Researcher: The target is the molybdopterin synthase sulfur carrier subunit from a Bacteroidales bacterium: MIGKTKAALGYKKTMEINVLFFGVLADYAGVRRKHYTGIESYSDLKHRIFDDYPGIEHYTYKIAVNKTIINNDPVLRDGDELAFMPPFAGG

The starting binder is a nanobody, numbered sequentially along its chain: DVQLVESGGGLVQPGGSLRLSCAASESTISGDWMAWYRQGPGEQRELVAVITDDGLTFYADSVKGRFTISRDNAKNMVYLLMSNLRPEDTAVYYCNRFFGGPWGQGTQVTVSS

Here is the predicted structure of the unmutated complex.
């Protein structure tokens, strides 16, 4: 049985992301902003936020990336600003 | 309850500009997050722009770079400056509190060549 070697081929770029919390999310987190380093993806960022602020995942929210409101999970870039906002009443 | 009256709509050619106004009465809006929404023919009302109580702004991707929301708390007013208008911007535009409230009649914007 021959094992596979994949060493040295699998490094990942990481990102720095600024996170903003608004409204009830800021009240719950106890901070308005948090800087994250070493982020590999949005999923990674979410896990770190949930670890930092246990229970915050139960809030409903909308996301803006660099002040643009988005409806899908973002594709992050280094230096991005993510705002977590309370949901709007939308009519 | 707050009463909101939208105005400033009209017929404009593609590439044109309009400035919408939202006049609030019966309550002050200076402490509220305010927003503009729009509803096209046969469509659901959609969020266009948001301005927070302290002046931070957010936009739908479809209008970013073309629309600017602003407020004048002393006059109890919210504005939407629309530039480089396109046919797909045709809709009735409404302002409201971001977290909900009664709707006004809106103001019609029609972009047609």
């Amino acid at each position: 049985m021959i094992g596979k070697t994949k060493a040295a081929l699998g490094y990942k770029k990481t990102m720095e992301i600024n996170v903003l919390f608004f409204g009830v999310l800021a009240d719950y987190a106890g901070v308005r902003r948090k800087h994250y380093t070493g982020i590999e993806s949005y999923s990674d960022l979410k896990h770190r936020i949930f670890d930092d602020y246990p229970g915050i995942e139960h809030y409903t929210y909308k996301i803006a990336v660099n002040k643009t409101i988005i409806n899908n999970d973002p594709v992050l870039r280094d230096g991005d600003e993510l705002a977590f906002m309370p949901p709007f009443a939308g009519g | 309850d707050v009463q909101l009256v939208e105005s400033g709509g009209g017929l404009v050619q593609p590439g044109g500009s309009l400035r919408l106004s939202c006049a609030a009465s019966e309550s002050t809006i200076s402490g509220d997050w305010m927003a503009w929404y729009r509803q096209g023919p046969g469509e659901q009302r959609e969020l266009v722009a948001v301005i927070t109580d302290d002046g931070l702004t957010f936009y739908a991707d479809s209008v970013k770079g073309r629309f600017t929301i602003s407020r004048d708390n002393a006059k109890n007013m919210v504005y939407l400056l629309m530039s480089n208008l396109r046919p797909e911007d045709t809709a009735v535009y409404y302002c409201n509190r971001f977290f909900g409230g009664p709707w006004g009649q809106g103001t019609q914007v029609t972009v047609s060549s």

Where does it sit?

Modeller: It covers the target's strand residues Phe22, Ala64, Ala83 and Met85, the loop from Asn66 to Ile69, and the tail from Pro86 to Gly91. The structures and effects here all come from computational predictions of the interface, not from measurements. Each mutant is made from, and compared with, the running best, initially the starting nanobody.

Researcher: How would Phe58Ile change the interaction with the target?

Modeller: It is predicted to weaken it. The binder's Phe58, in CDR2, rests against the target's Phe22, Ala64, Lys67, Ile69, Ala83 and Met85. With isoleucine, no reliable binding arrangement emerges. A short, branched side chain probably cannot cover this largely nonpolar patch as a flat ring does.

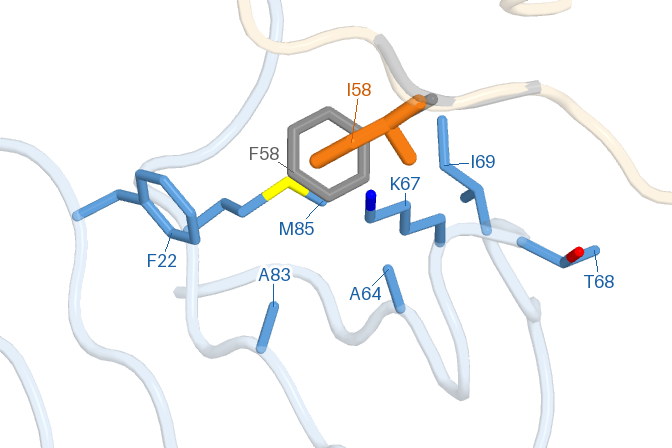
Phe58Ile, with the old side chain gray, the new one orange and target residues, including Phe22, Ile69 and Met85, blue. Throughout, dashed lines are the polar contacts of just the one model drawn; only those that persist from model to model count as bonds in the text.

Researcher: Can you tell me whether Phe58Trp with Tyr59Met improves or worsens binding?

Modeller: It worsens predicted binding. The binder's Tyr59, also in CDR2, forms backbone hydrogen bonds with the target's Lys67 and Ile69. The mutant's placement is uncertain, so I cannot follow those bonds or separate the two mutations.

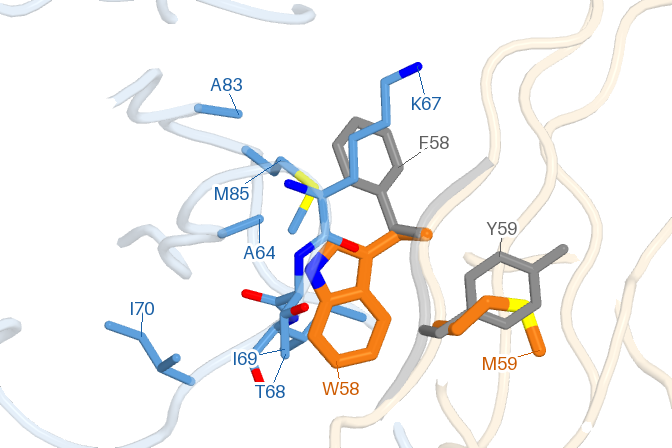
Phe58Trp and Tyr59Met laid onto the earlier pose, near target Lys67, Ile69 and Met85.

Researcher: Describe how the Trp33Tyr mutant binds compared with the running best.

Modeller: It is expected to bind about as well. In CDR1, tyrosine leans on the target's Phe22 as tryptophan does, suggesting that either ring serves. The binder's Phe98 gains contact with target Met85, while its Trp103 loses target Gly91. The mutation is not kept.

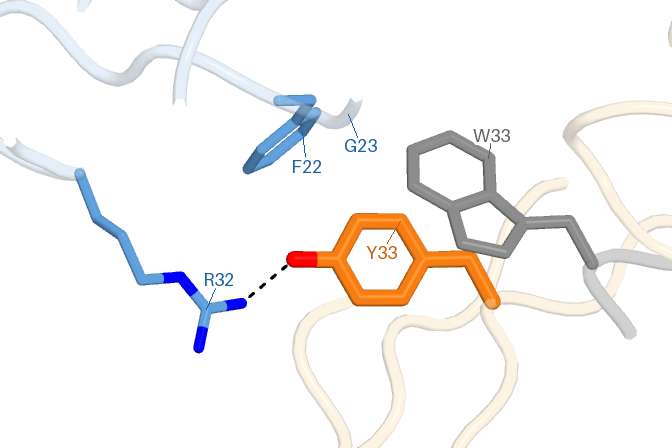
Trp33Tyr beside target Phe22, Gly23 and Arg32.

Researcher: How would Phe58Leu with Gly100Phe change the interaction?

Modeller: The prediction is a weaker one, with no dependable pose. Leucine removes the ring at 58, while phenylalanine adds bulk to CDR3 where glycine only grazes the target's Ala89. Either could contribute.

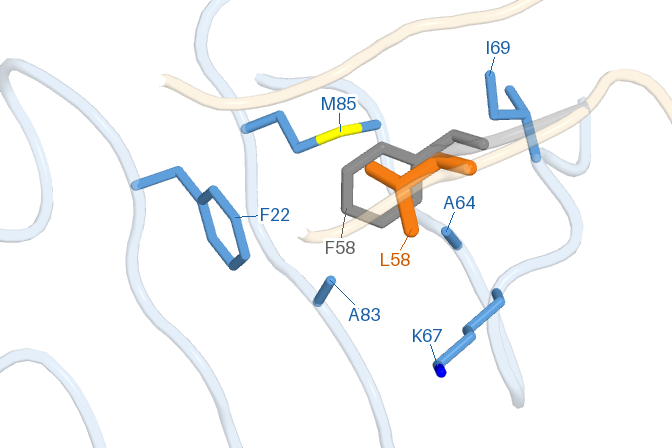
Phe58Leu, from the double mutant, among target Phe22, Ile69 and Met85.

Researcher: Does Phe58Asp improve or worsen binding?

Modeller: It worsens it in the model, and the binder has no well-defined position. Aspartate is short and charged, so it would probably give up nonpolar contact and be costly to bury against the target's Ile69 and Met85.

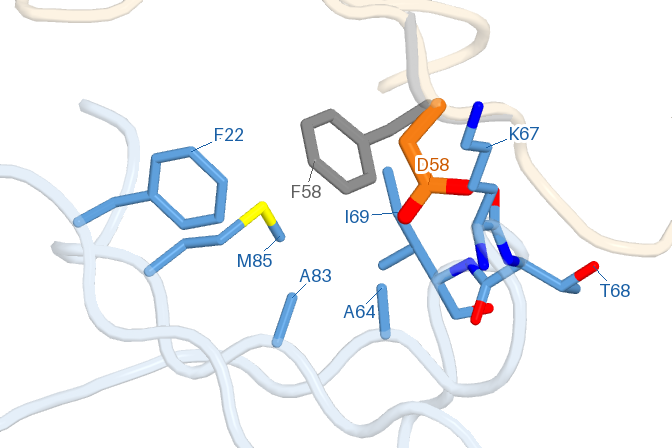
Phe58Asp laid onto the earlier pose, near target Ala64, Ile69 and Met85.

Researcher: Describe how Val50Met binds compared with the running best.

Modeller: Probably more weakly, though this prediction is less certain. The binder's Val50, in CDR2, only brushes the target's Ile69. Methionine yields no trustworthy pose, perhaps because a longer side chain crowds the interface.

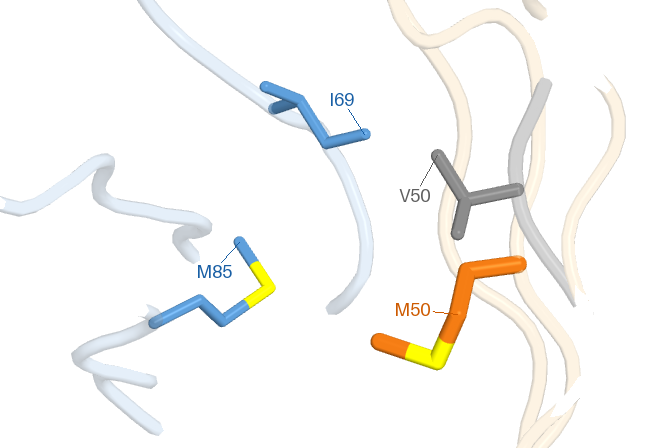
Val50Met beside target Ile69 and Met85.

Researcher: What would Phe58Trp alone do to the interaction?

Modeller: It is predicted to weaken it, again leaving the placement unresolved. So tryptophan is unfavorable even without Tyr59Met. Being aromatic is apparently not enough, and the double ring may be too large for the space phenylalanine occupies.

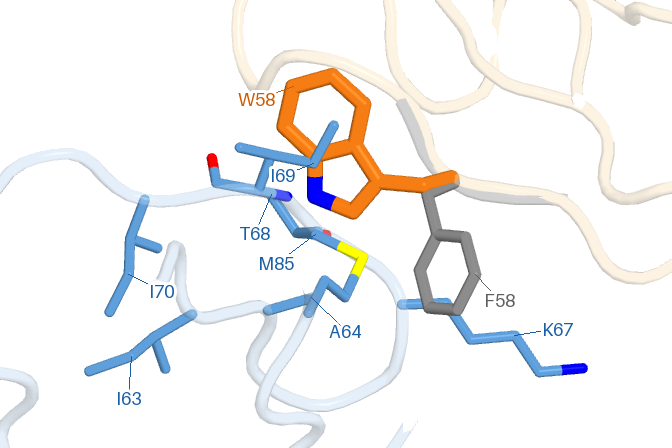
Phe58Trp laid onto the earlier pose, near target Ala64, Ile69 and Met85.

Researcher: Is Thr57Asn with Phe58Leu better or worse for binding?

Modeller: Worse, by prediction. The binder's Thr57, in CDR2, makes only glancing contact with the target's Lys67, and the mutant cannot be placed reliably. I suspect the lost ring at 58, but this pair cannot establish that.

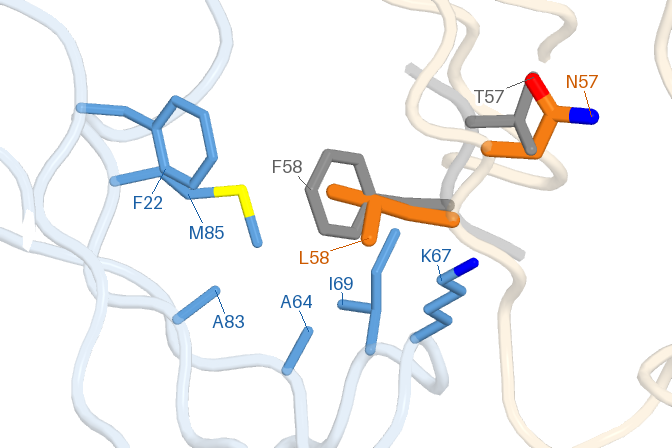
Thr57Asn and Phe58Leu near target Phe22, Lys67 and Ile69.

Researcher: How does Phe99Leu bind compared with the running best?

Modeller: It is predicted to bind more tightly, and becomes the running best. In CDR3, phenylalanine lies against the target's Pro86, whereas leucine meets Pro87. The binder's Trp33 picks up Pro86, and its Trp103 loses target Gly91. Leucine suits proline's nonpolar ring, and the gain may reflect a rearranged fit against the tail.

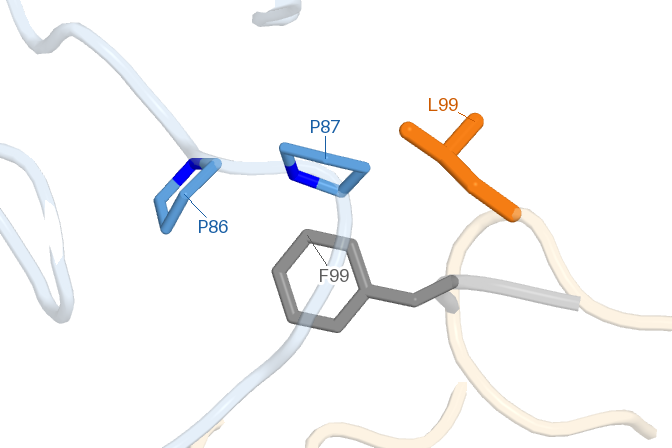
Phe99Leu with the old binder laid onto the new pose, beside target Pro86 and Pro87.

Researcher: How would Asp54Glu with Gly101Glu change the interaction?

Modeller: It is expected to strengthen it, and both mutations join Leu99 in the running best. Neither position 54 in CDR2 nor 101 in CDR3 touches the target consistently, before or after, so contacts don't explain the gain. Loop shape or added negative charge might matter, but neither mutation can be credited individually.

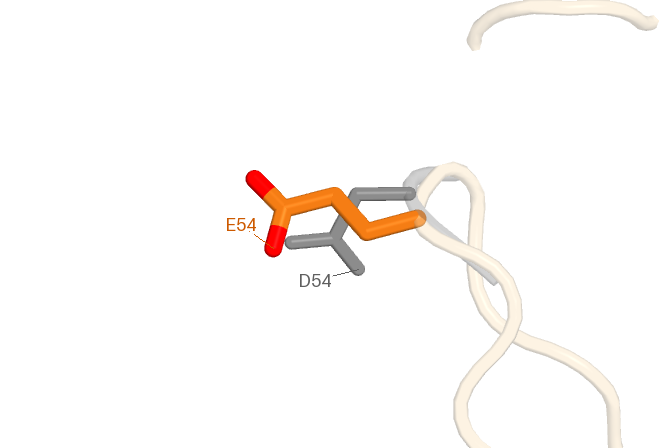
Asp54Glu, with no target residue close enough to be drawn.

Researcher: Can you tell me whether Phe58Tyr improves or worsens binding?

Modeller: It greatly worsens predicted binding, and no convincing pose remains. Tyrosine adds only a hydroxyl, but that group may lack room or a hydrogen-bond partner in the nonpolar patch around the target's Ala64, Ala83 and Met85.

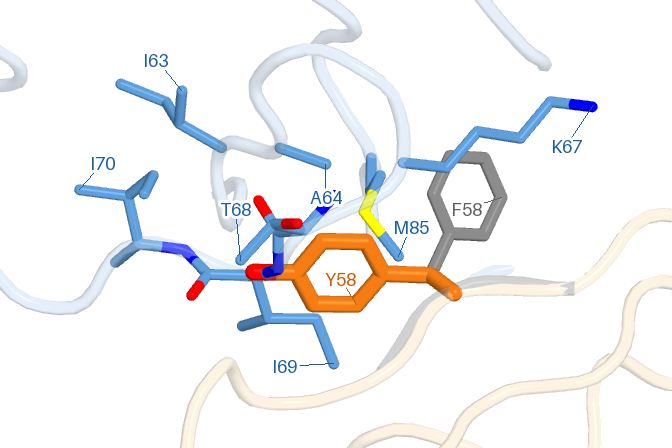
Phe58Tyr laid onto the earlier pose, near target Ala64, Ile69 and Met85.

Researcher: Describe how Phe58Leu alone binds compared with the running best.

Modeller: Far more weakly, the model suggests, with no settled orientation. Leucine is unfavorable by itself here, which could account for both earlier double mutants containing it. It is nonpolar, but presumably lacks the ring's reach and flat face.

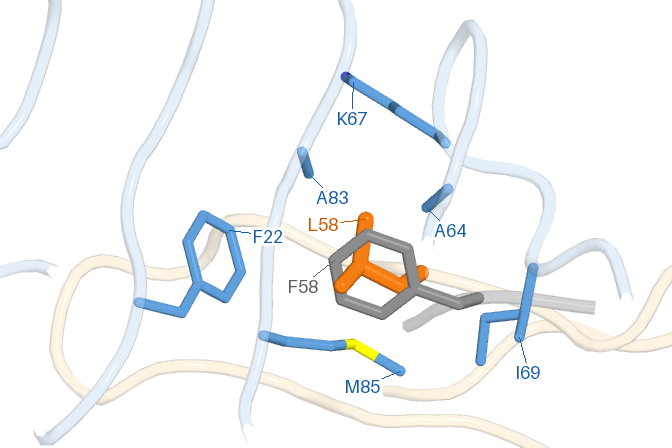
Phe58Leu among target Phe22, Ala64, Ile69 and Met85.

Researcher: How would Tyr59Asp change the interaction?

Modeller: It likely wouldn't change predicted binding, and the running best keeps tyrosine. Aspartate makes the same hydrogen bonds to the target's Lys67 and Ile69. These run from backbone to backbone, which plausibly explains why such a different side chain is tolerated.

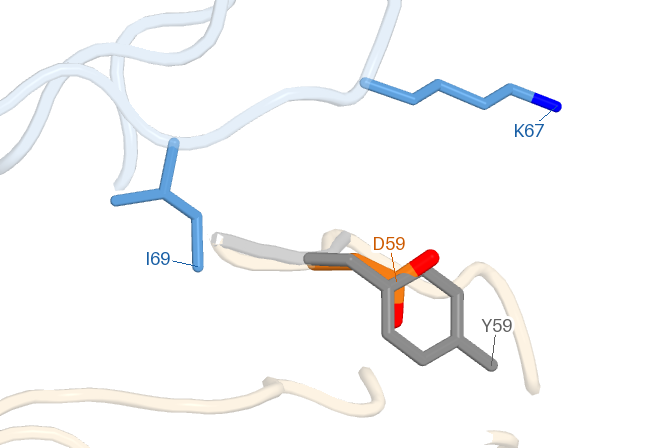
Tyr59Asp beside target Lys67 and Ile69.

Researcher: Does Phe58Met improve or worsen binding?

Modeller: It makes predicted binding much worse, without a credible pose. Methionine approaches phenylalanine in size and is also nonpolar, but it is narrow and flexible. The target's patch seems to select for shape as well as hydrophobicity.

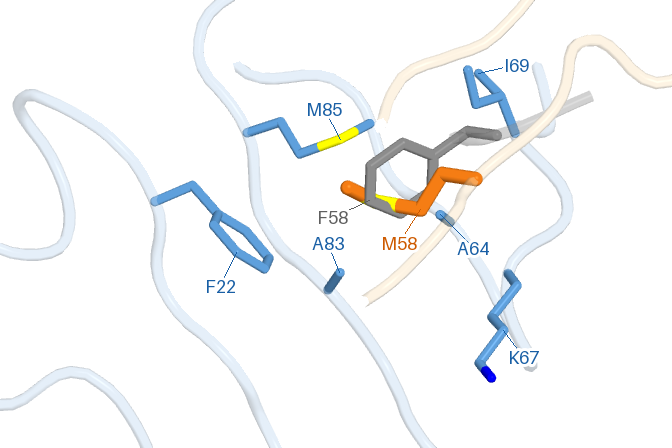
Phe58Met among target Phe22, Ile69, Ala83 and Met85.

Researcher: Describe how the mutant with Leu56Val and Thr57Pro compares with the running best.

Modeller: It is predicted to bind far more weakly. In the running best, CDR2's Leu56 nestles against the target's Phe22 and Lys67. The shorter valine loses Phe22 and only skims Lys67, while position 57 keeps its faint contact with Lys67. Lost packing may be responsible, or proline may constrain the backbone just before Phe58. The two effects are not separated.

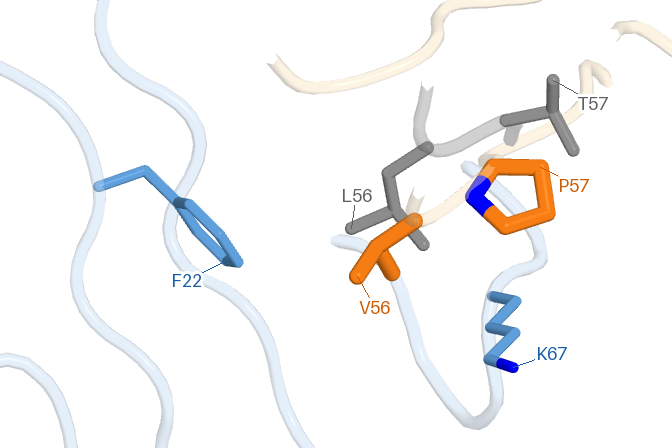
Leu56Val and Thr57Pro beside target Phe22 and Lys67.

Researcher: How would Leu99Phe change the interaction?

Modeller: It is predicted to strengthen it, giving a new running best that retains both glutamates. Leu99 by now contacts the target's Lys62 and Pro87. Phenylalanine keeps these and adds Thr60, Tyr61 and Pro86. This reverses an earlier favorable mutation, but the ring now reaches more of the target than in the starting design. The preference at 99 may therefore depend on the surrounding sequence and pose.

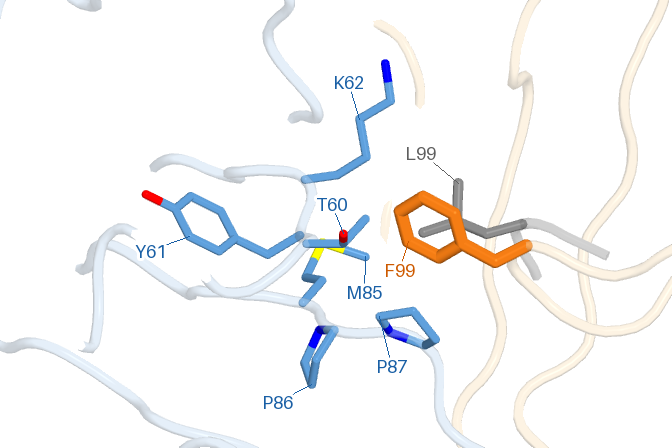
Leu99Phe near target Thr60, Tyr61, Lys62, Pro86 and Pro87.

Researcher: Can you tell me whether Val50Leu improves or worsens binding?

Modeller: It worsens it in the prediction. The binder's Val50 now sits against the target's Met85, and leucine does too, but the binder's Phe58 loses target Phe22 and Ala83. Extra bulk at 50 may nudge that ring out of place, which would also fit the methionine result.

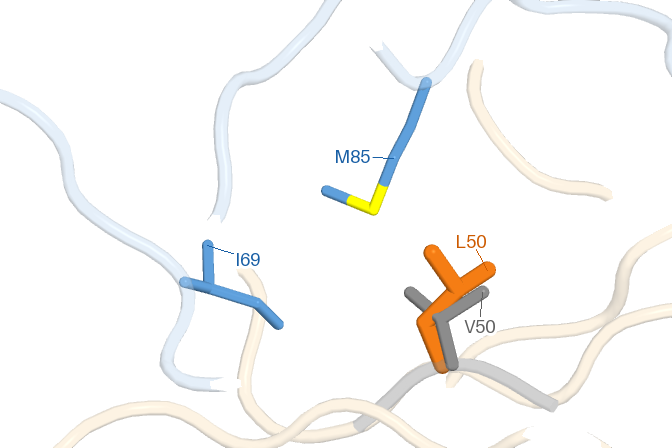
Val50Leu beside target Ile69 and Met85.

Researcher: Describe how Phe98Leu binds compared with the running best.

Modeller: It is expected to bind more weakly. CDR3's Phe98 presses against the target's Lys62, Met85 and Pro86, whereas leucine only brushes Met85, Pro86 and Pro87. The binder's Trp33 trades target Phe88 for Pro86, and its Leu47 gains target Lys62, but these shifts apparently don't make up for the lost ring.

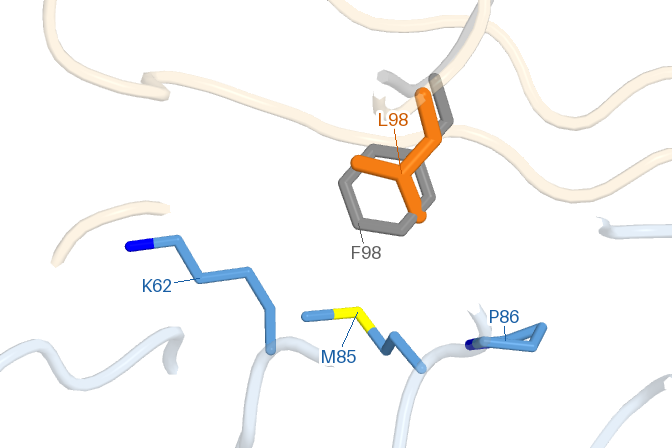
Phe98Leu near target Lys62, Met85 and Pro86.

Researcher: How would Phe58Tyr change the interaction now that Phe99 is back?

Modeller: It is again predicted to weaken it greatly, with no reliable pose. The hydroxyl appears unwelcome whether position 99 holds leucine or phenylalanine.

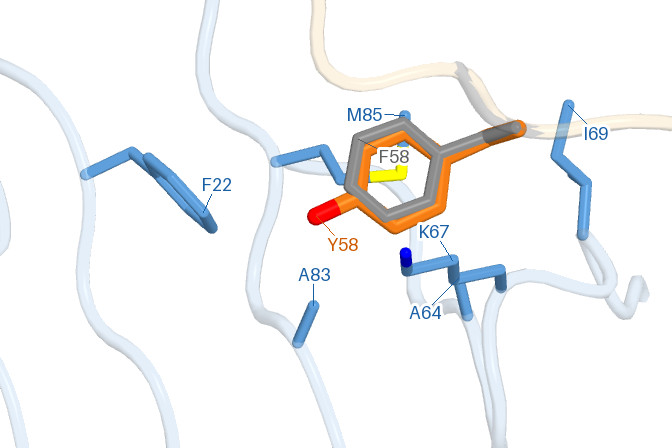
Phe58Tyr laid onto the earlier pose, near target Phe22, Ile69 and Met85.

Researcher: Which design comes out best overall?

Modeller: The one carrying Asp54Glu and Gly101Glu, with Phe99 restored: DVQLVESGGGLVQPGGSLRLSCAASESTISGDWMAWYRQGPGEQRELVAVITDEGLTFYADSVKGRFTISRDNAKNMVYLLMSNLRPEDTAVYYCNRFFGEPWGQGTQVTVSS

Its modelled interface is well defined, and its predicted binding is far better than the start's. Only the two glutamates differ, and neither makes a lasting target contact, so their effect is presumably indirect.

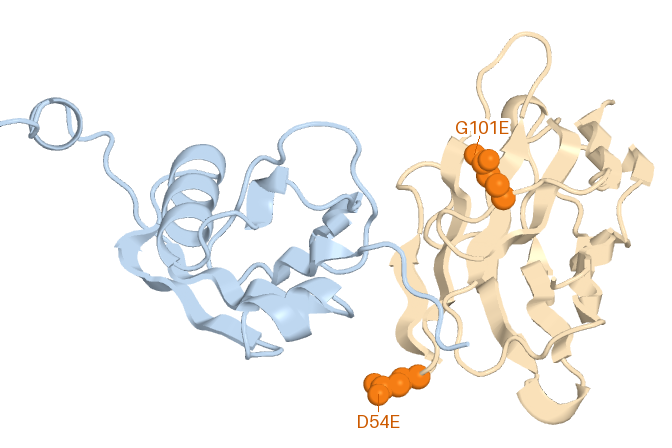
The final complex, with the target pale blue, the binder pale orange and the side chains that differ from the start as orange spheres.

Researcher: What does this target want from a binder?

Modeller: Above all, the predictions favor phenylalanine at binder position 58, against the patch around the target's Phe22, Ala64, Ile69, Ala83 and Met85. Aliphatic, charged and larger aromatic replacements all fare worse. Nearby, they favor a compact valine at 50, and Leu56 with Thr57 over the valine and proline pair.

In CDR3, they favor phenylalanine at 98 against target Lys62, Met85 and Pro86. With both glutamates present, they also favor it at 99, spanning the target's Thr60 to Lys62 and the tail prolines.

There seems to be more freedom at binder position 33, where either tryptophan or tyrosine meets target Phe22, and at 59, which bonds to target Lys67 and Ile69 through its backbone. The framework's Lys64 also hydrogen-bonds to target Asn66 and Thr68, though no mutant tests it. Overall, the predictions favor keeping the glutamate pair and avoiding anything that replaces Phe58, crowds it or shrinks the ring at 98.